# Tuning a minibinder against a DUF177 domain-containing protein

The target is a DUF177 domain-containing protein from Bacteroidota.

Target sequence: MNVLSKFEIPFKGLSEGTHRYEYEISDSFFDAIDDSYVERGQLTALVTLEKQHNMMQIQFAIHGTLLLTCDRCLDPFEFPVDIQETLIVKVGEQREEESENVLVIANTEYKLILWHHIYEYISLQVPYRKVHPLDERGESTCNVAQLNLLQKLNEEKQADPRWEALKKLKFDDKQ

Starting binder: QEYIVREFASKKELLEFLNANGDDEDFRQQRRAIIRGRTKRLKGGRVEARFTQEEFDFFSKAYQERERELRELRRARRQQ

Modelled complex:
């Protein structure tokens, strides 16, 4: 089953005025996208379509969590997102992306395909620094078992006199 | 101002390239503008994006620095 095909609005039969749609976005959404930048998540997209003659305003409210892989410890962490975006859709002679927020569709088209826009809005939320967040004291919240392993290995290296010199330098390296 | 065109093997690669400029809100707006207004889909899932020379030099430098940082993090994990 094509999960992405659910993310469509057949608009030609709609009356002028406000129409609301709700979509669930799960891991299967991302799995259906070839070489997806985001692999896992659980989100809800509330889409409000305001239909006028030859123009539609579409507001996206997308909220939920992504499951990202920590670059430091390789364990997953949840990353909350709360997205508000607006797309203006105009009807014209041929399809064109007029600007970052304005799409022209051909007058022969009868449905809006939303999954591409939703995917882009979500992908743009992915942070540069993909690591577990720090706590109030500036300490990593990575898995405690991983942190304990790092501490144990560090203690083994401290039995080597050379390690004490390196430990002192590492303390200063954070500036 | 003159734009240059650069090709990427996929949208994922373009996003990874652009994401390297950091998490500051101004940088996020810059990435959004490029993705939403200066990107074109090509055959085979490839994409092209338009940059000023200054933008491309900045992203290229940031991307190389991020790649080095990630290699250092991965090396540190292997020493565990």
């Amino acid at each position: 089953m094509n999960v992405l095909s659910k993310f469509e609005i057949p608009f030609k039969g709609l009356s002028e005025g406000t129409h609301r749609y709700e979509y669930e976005i799960s891991d299967s959404f991302f799995d259906a996208i070839d070489d997806s930048y985001v692999e896992r998540g659980q989100l809800t997209a509330l889409v409000t379509l305001e239909k006028q003659h030859n123009m539609m305003q579409i507001q996206f409210a997308i909220h939920g969590t992504l499951l990202l892989t920590c670059d430091r410890c390789l364990d997953p962490f949840e990353f909350p997102v709360d997205i508000q975006e607006t797309l203006i859709v105009k009807v014209g002679e041929q399809r064109e992306e007029e600007s970052e927020n304005v799409l022209v569709i051909a007058n022969t088209e009868y449905k809006l395909i939303l999954w591409h826009h939703i995917y882009e809005y979500i992908s743009l939320q992915v942070p540069y620094r993909k690591v577990h967040p720090l706590d109030e004291r500036g300490e990593s919240t990575c898995n405690v078992a991983q942190l304990n392993l790092l501490q144990k290995l560090n203690e083994e290296k401290q039995a080597d006199p050379r390690w004490e010199a390196l430990k002192k330098l590492k303390f200063d390296d954070k500036q | 101002q003159e734009y240059i065109v650069r090709e990427f093997a996929s949208k994922k690669e373009l996003l990874e390239f652009l994401n390297a400029n950091g998490d500051d809100e101004d940088f996020r707006q810059q990435r959004r503008a490029i993705i939403r207004g200066r990107t074109k889909r090509l055959k085979g899932g490839r994409v092209e994006a338009r940059f000023t020379q200054e933008e491309f030099d900045f992203f290229s430098k940031a991307y190389q620095e991020r790649e080095r940082e990630l290699r250092e993090l991965r090396r540190a994990r292997r020493q565990q």

All structures and effects described here come from computation, not from laboratory measurement.

## Trial 1

What does A20R + D23L + A33Q + R66Q do to the starting binder, our first parent?

Prediction: These swaps are predicted to diminish binding greatly. Binder Asp23 hydrogen-bonds to the backbone of target Tyr128 and Arg129, which a leucine side chain cannot do. Binder position 66 also loses its bond to that tyrosine's backbone, and the pose shifts. Since positions 20 and 33 stay peripheral, the lost bonds are a plausible cause.

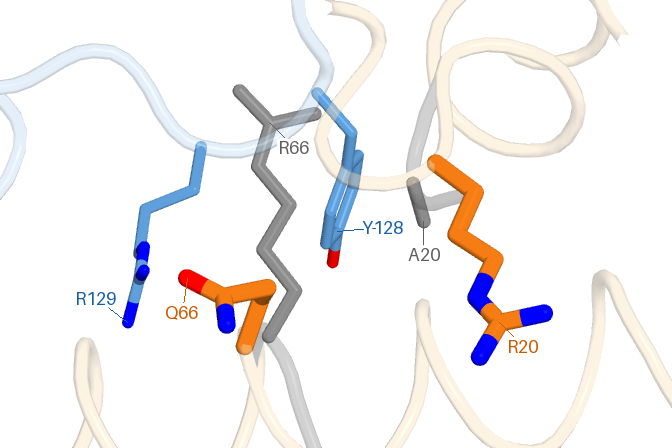
R66Q and A20R near target Tyr128 and Arg129, with the parent overlaid on the new pose, old side chains gray, new ones orange and target residues blue. These views use one predicted model apiece and draw its polar contacts as dashes; the text goes by what most predictions agree on, which may be fewer bonds.

## Trial 2

How does the more conservative K12R + D23N fare?

Prediction: The pair is predicted to diminish binding. Binder Arg12 stays against target Asp35 and Tyr37, but its salt bridge goes to Glu39 instead of Asp35. Binder Asn23 gives up the aspartate's backbone bonds and only grazes target Gln125, while binder Asn19 changes partners. Either swap could be responsible.

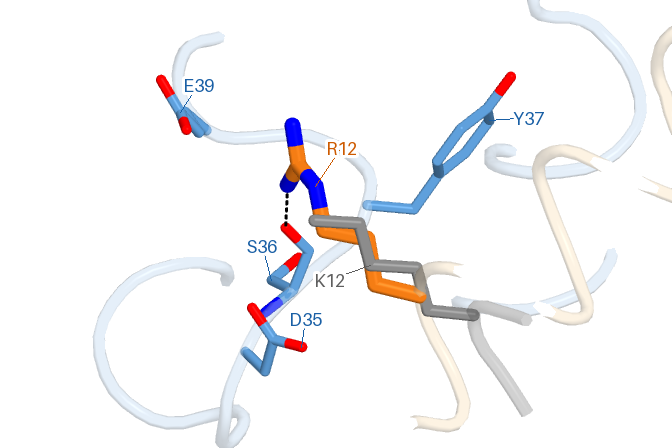
K12R beside target Asp35, Ser36, Tyr37 and Glu39.

## Trial 3

What happens when K12L + R32A removes two positive charges?

Prediction: This is predicted to diminish binding sharply, and the binder can no longer be placed reliably. In the parent, Lys12 pairs with target Asp35, and Arg32 with target Glu85 and Glu100. Neither leucine nor alanine can form such salt bridges, which may leave both acidic patches poorly matched.

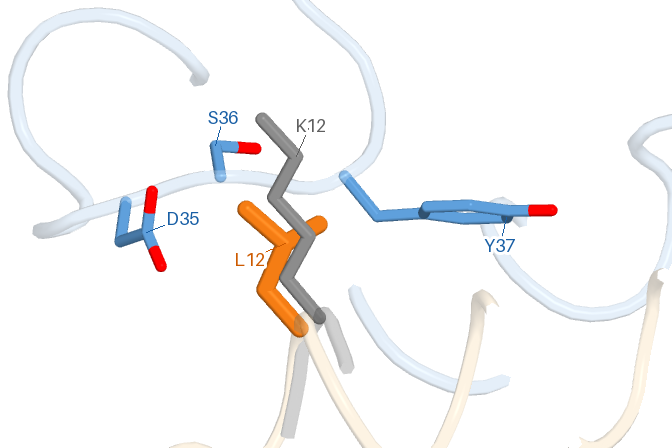
K12L overlaid on the parent's pose, with target Asp35, Ser36 and Tyr37.

## Trial 4

What about polar replacements at the same positions, K12S + R32K?

Prediction: They too are predicted to diminish binding greatly. Binder Ser12 trades a salt bridge for bonds to the backbone of target Asp35 and Tyr37. Binder Lys32 holds target Glu85 but loses Glu100, Asn101 and Leu124, and the binder moves. Lysine's single amino group may not span the partners that arginine's broad tip reaches.

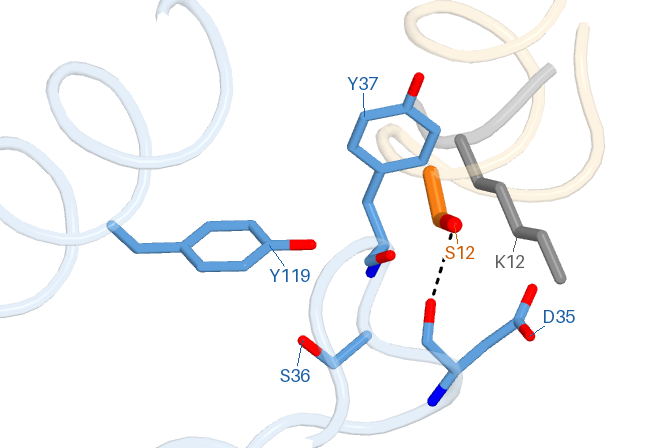
K12S with target Asp35, Ser36, Tyr37 and Tyr119.

## Trial 5

Where does K12R + N19Q + G22Y + R32N lead?

Prediction: The combination is predicted to diminish binding severely. No dependable arrangement emerges, so only the parent offers clues. Its Asn19 bonds to target Tyr37 and the Pro127 backbone, a geometry that a longer glutamine may upset. Asparagine at binder position 32 also lacks the charge for salt bridges.

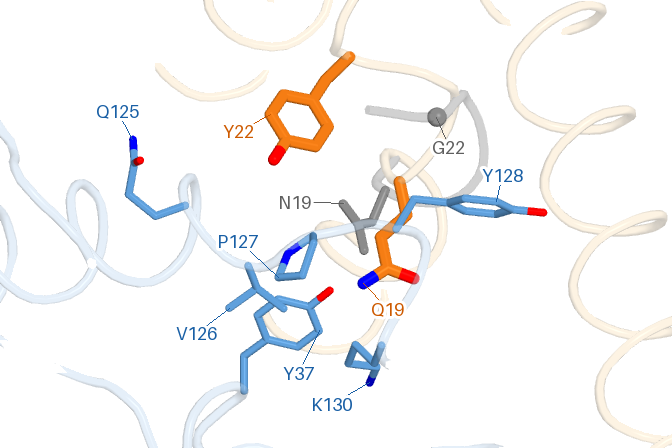
N19Q and G22Y overlaid on the parent's pose, near target Tyr37, Pro127 and Tyr128.

## Trial 6

How does the parent respond to D23G + E69K?

Prediction: Binding is predicted to diminish greatly, and the binder's position becomes uncertain. Glycine removes a side chain that rests against target Pro127 and Tyr128, and it may loosen the binder's loop. Binder Lys69 reverses a charge near a target stretch containing Arg129 and Lys130, so repulsion could contribute.

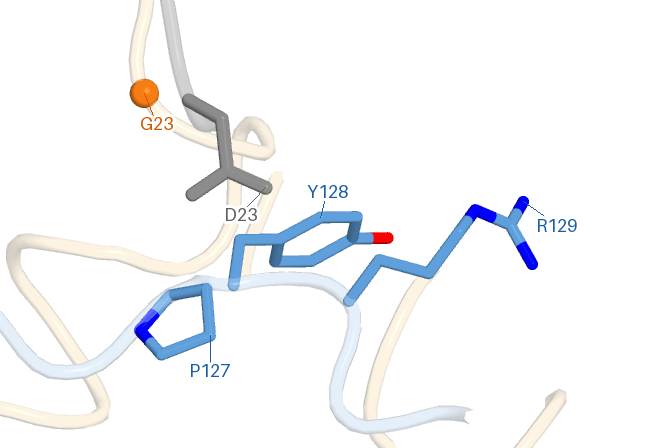
D23G overlaid on the parent's pose, with target Pro127, Tyr128 and Arg129.

## Trial 7

What would you expect from N19Y + A20L + G22D + R32S?

Prediction: This set is predicted to diminish binding steeply. With no trustworthy placement, the new contacts are unknown. Tyrosine may be too bulky where binder Asn19 meets the target backbone, and serine cannot replace the salt bridges from binder Arg32 to target Glu85 and Glu100.

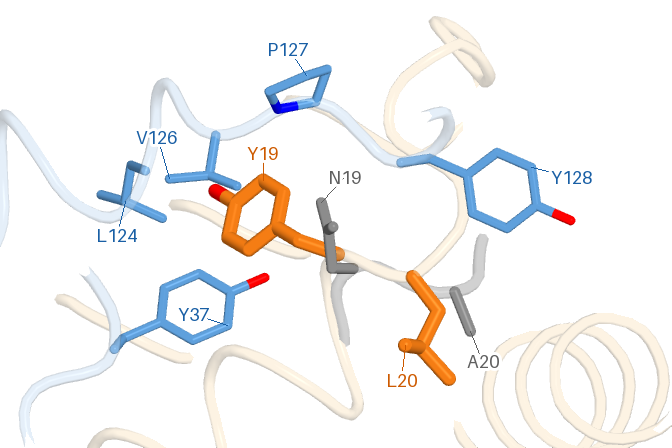
N19Y and A20L overlaid on the parent's pose, near target Tyr37, Pro127 and Tyr128.

## Trial 8

What follows when R32M + R36H replaces two arginines in the binder's second helix?

Prediction: Binding is predicted to stay about the same, so the parent is retained. Binder Met32 lies against target Glu100, Tyr121 and Leu124, while binder His36 keeps a bond to the Glu100 backbone and hydrogen-bonds to target Glu120. Binder Arg28 takes over the salt bridge to target Glu85. That substitute and methionine's long nonpolar chain may offset the lost charges.

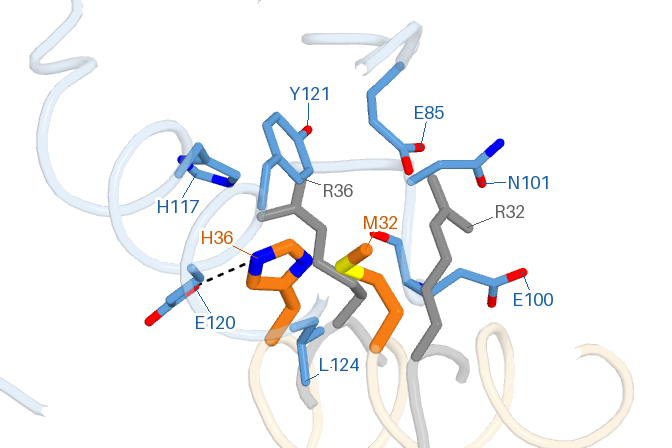
R36H and R32M among target Glu85, Glu100, His117, Glu120, Tyr121 and Leu124.

## Trial 9

How does A20L + R31Q + E69K + R77V compare with the parent?

Prediction: It is predicted to diminish binding heavily, leaving no reliable model of the complex. Of the replaced binder residues, only Arg77 is well engaged, bonding to the backbone of target Asp71 and Arg72 and touching Leu74. Valine has neither the reach nor the polar tip for this, although the other swaps may share the blame.

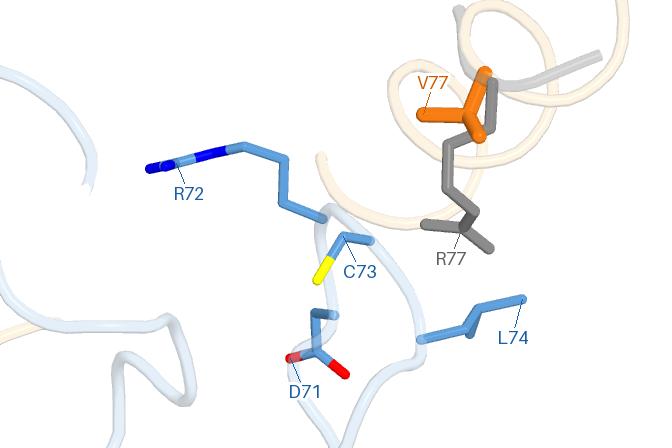
R77V overlaid on the parent's pose, with target Asp71, Arg72, Cys73 and Leu74.

## Trial 10

What comes of introducing two nonpolar side chains with E16M + G37L?

Prediction: The pair is predicted to boost binding greatly, and this design becomes the parent. In the binder's first helix, Met16 keeps the contact with target Tyr37 and also reaches Tyr128. In the second, Leu37 rests against target Glu97 and Ser99, whereas glycine only brushed Glu100.

The pose adjusts, and binder Asn19 exchanges its earlier bonds for ones to the backbone of target Ser123, Val126 and Tyr128. Fuller packing at both sites probably helps, since methionine suits aromatic rings and leucine covers surface that glycine cannot.

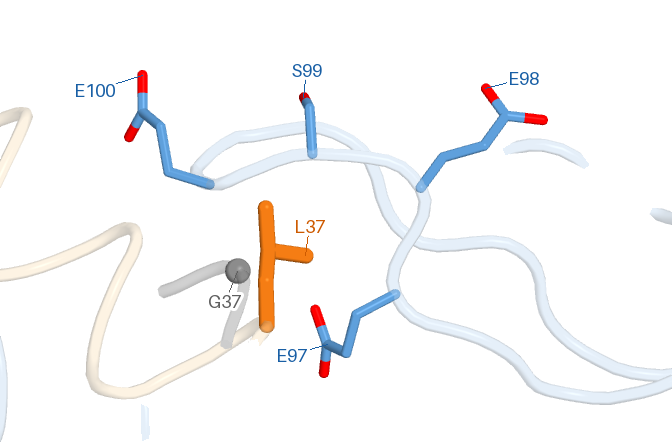
G37L beside target Glu97, Glu98, Ser99 and Glu100.

## Trial 11

How does the new parent take Y63W + R66L + E69Q + A76W in its third helix?

Prediction: These swaps are predicted to diminish binding sharply. Binder Trp63 loses the tyrosine's contact with target Tyr128, and binder Gln69 loses the salt bridge to target Arg129. In the shifted pose, binder Leu66 touches both target residues, but Trp76 finds no lasting partner. The added bulk apparently fails to repay those losses.

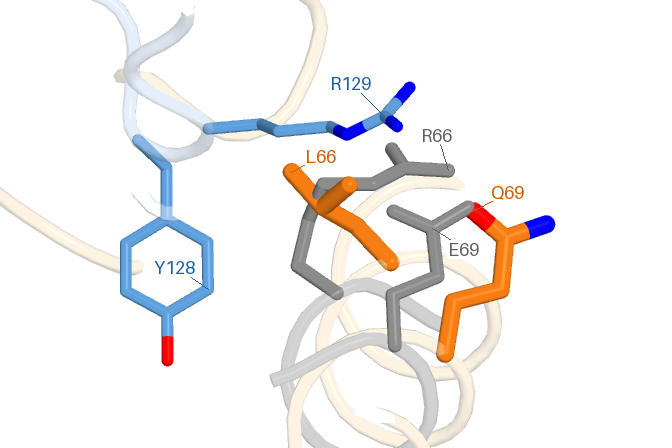
R66L and E69Q with target Tyr128 and Arg129.

## Trial 12

What do the aromatic swaps N19Y + R77W bring?

Prediction: Together they are predicted to diminish binding greatly, and the docking becomes unreliable. Both original binder residues hydrogen-bond to the target's backbone, Asn19 around Ser123 and Val126, and Arg77 at Asp71. Large rings are unlikely to reproduce those bonds in the same space.

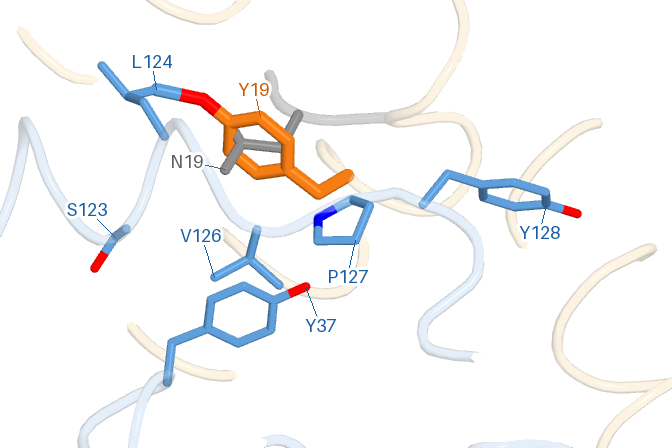
N19Y among target Tyr37, Ser123, Val126, Pro127 and Tyr128.

## Trial 13

What is the effect of redistributing charge with K12E + E67I + E69D + L73K?

Prediction: Binding is predicted to diminish severely. The variant has no well-defined position, but the parent suggests reasons. Binder Glu12 would face acidic target Asp35, and binder Ile67 cannot keep the glutamate's hydrogen bond to target Tyr128. Binder Lys73 would put a charge where leucine sits against target Asp71 and Arg72.

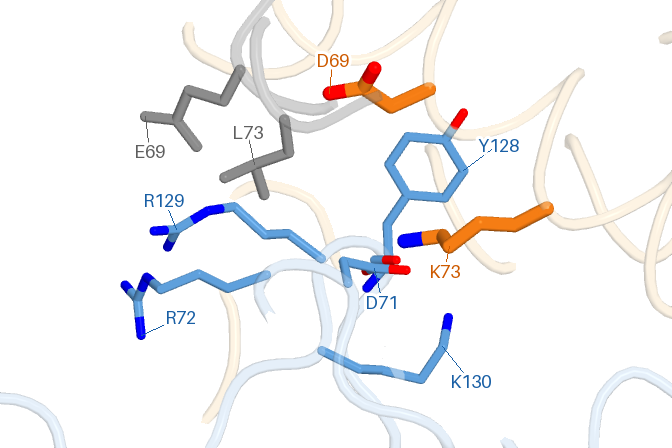
L73K and E69D overlaid on the parent's pose, near target Asp71, Arg72, Tyr128 and Arg129.

## Trial 14

What if N19Q + L37G lengthens one side chain and removes another?

Prediction: Doing so is predicted to diminish binding greatly. Binder Gly37 abandons target Glu97 and Ser99. Binder Gln19 bonds to target Tyr37 and the Pro127 backbone in place of Ser123, Val126 and Tyr128. The binder also shifts, and its Met16 leaves target Tyr128, so much of the gain from trial 10 appears undone.

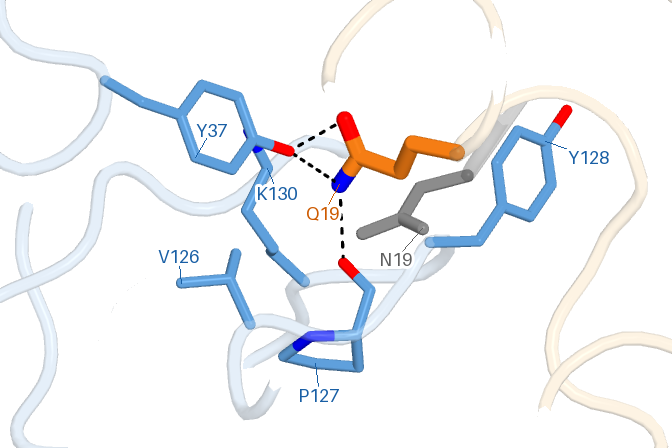
N19Q near target Tyr37, Val126, Pro127 and Tyr128, with the parent overlaid on the new pose.

## Trial 15

How does L15V + Y63R turn out?

Prediction: Predicted binding is essentially unchanged, and the parent stays. Binder Val15 touches target Tyr37 and Ser123 just as leucine does, and binder Arg63 preserves the contact with target Tyr128. Both positions seem to tolerate a different side chain that keeps the same partners.

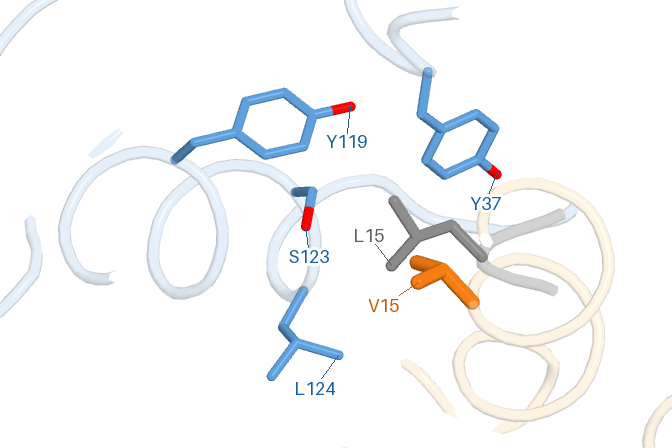
L15V with target Tyr37, Tyr119, Ser123 and Leu124.

## Trial 16

What results from Q29A + R31K + R41E + R66Q?

Prediction: The set is predicted to boost binding, and all four swaps pass into the parent. Binder Gln66 stays against target Tyr128 and adds a hydrogen bond to Arg129, plausibly because a neutral amide suits that positive neighbour. Binder Ala29 and Lys31 lose hydrogen bonds but still touch target Glu100 and Leu124, respectively, while binder Glu41 has no regular partner.

R66Q also appears in the unfavorable trial 1, with a different parent and different companions, so it cannot be credited alone.

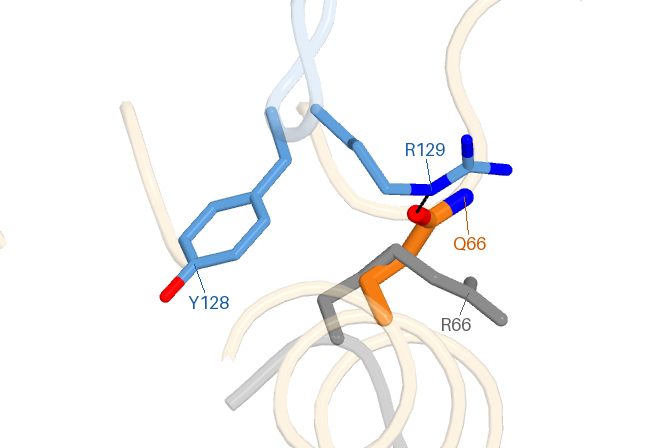
R66Q beside target Tyr128 and Arg129.

## Trial 17

What happens when A20D + L73K adds two charges?

Prediction: This is predicted to diminish binding steeply. Binder Leu73 nestles against target Asp71, Arg72 and Arg129, whereas lysine loses that packing and sits near the positive Arg129, which probably repels it. Binder Asp20 only skims target Tyr128, but its neighbours Met16 and Asn19 lose contacts, so it may contribute too.

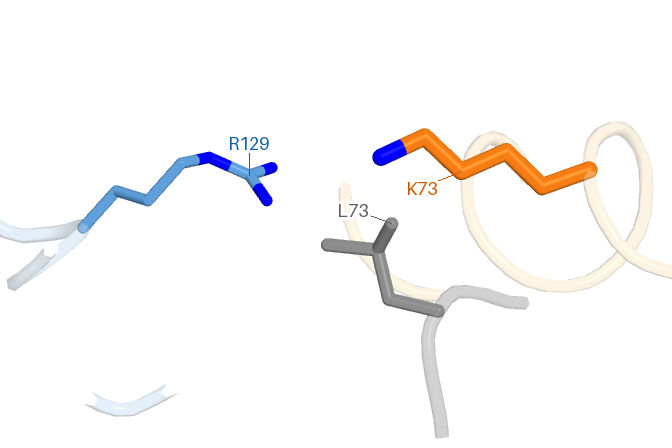
L73K near target Arg129, with the parent overlaid on the new pose.

## Trial 18

What do two asparagines, D23N + R36N, do to the parent?

Prediction: They are predicted to boost binding, and both are kept. In this parent Asp23 has no stable contact, whereas Asn23 bonds to the backbone of target Gln125. Binder Asn19 also regains its backbone bond with target Tyr128. In trial 2, D23N came at the cost of existing bonds, which may explain the contrast.

Binder Asn36 makes only a hydrogen bond to target Glu120, giving up the salt bridge and other contacts, so its own interactions do not explain the gain.

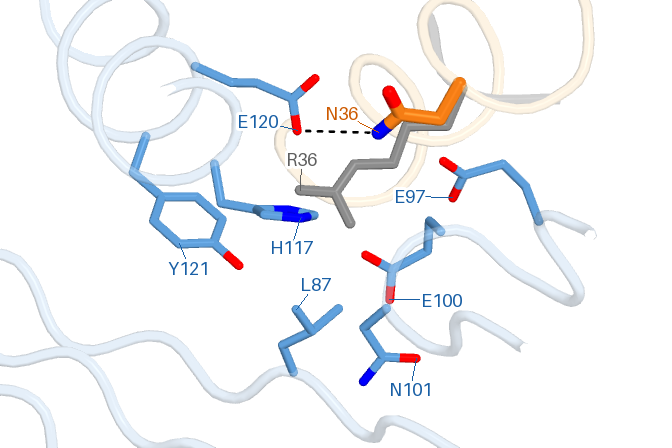
R36N among target Glu97, Glu100, His117, Glu120 and Tyr121.

## What this target wants

The best design, from trial 18, carries E16M + D23N + Q29A + R31K + R36N + G37L + R41E + R66Q. Together these swaps are predicted to boost binding greatly over the start, with a confidently modelled interface.

Final binder: QEYIVREFASKKELLMFLNANGNDEDFRAQKRAIINLRTKELKGGRVEARFTQEEFDFFSKAYQEQERELRELRRARRQQ

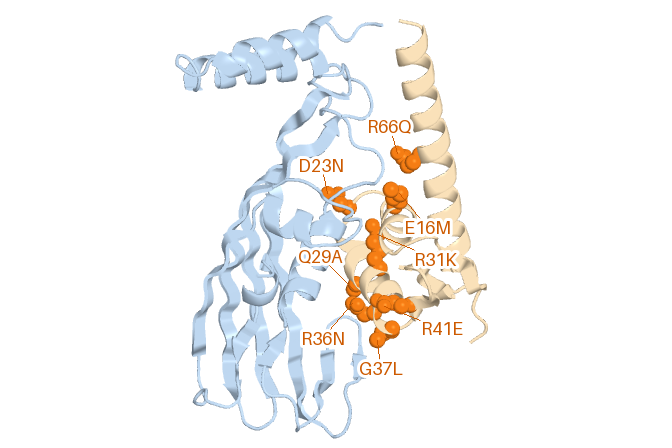
The final complex, with the target pale blue, the binder pale orange and side chains that differ from the start as orange spheres.

The predictions favor a binder that surrounds the target stretch from Ser123 to Arg129. Small amides at binder positions 19 and 23 bond to its backbone, and Met16 spans target Tyr37 and Tyr128. From the binder's third helix, Gln66 and Glu67 hydrogen-bond to target Arg129 and Tyr128, respectively, with binder Glu69 alongside.

Around this center, they favor binder Lys12 by target Asp35, Leu37 against target Glu97 and Ser99, and Leu73 and Arg77 by target Asp71 and Arg72. Binder position 32 suits arginine, which bridges target Glu85 and Glu100, although methionine is tolerated together with His36.

Designs fare poorly in the predictions when they enlarge binder residue 19, put lysine at 69 or 73, or replace Lys12 or Arg77. Because every trial combines swaps, these preferences are inferences, and each is best judged against the contacts of the current parent.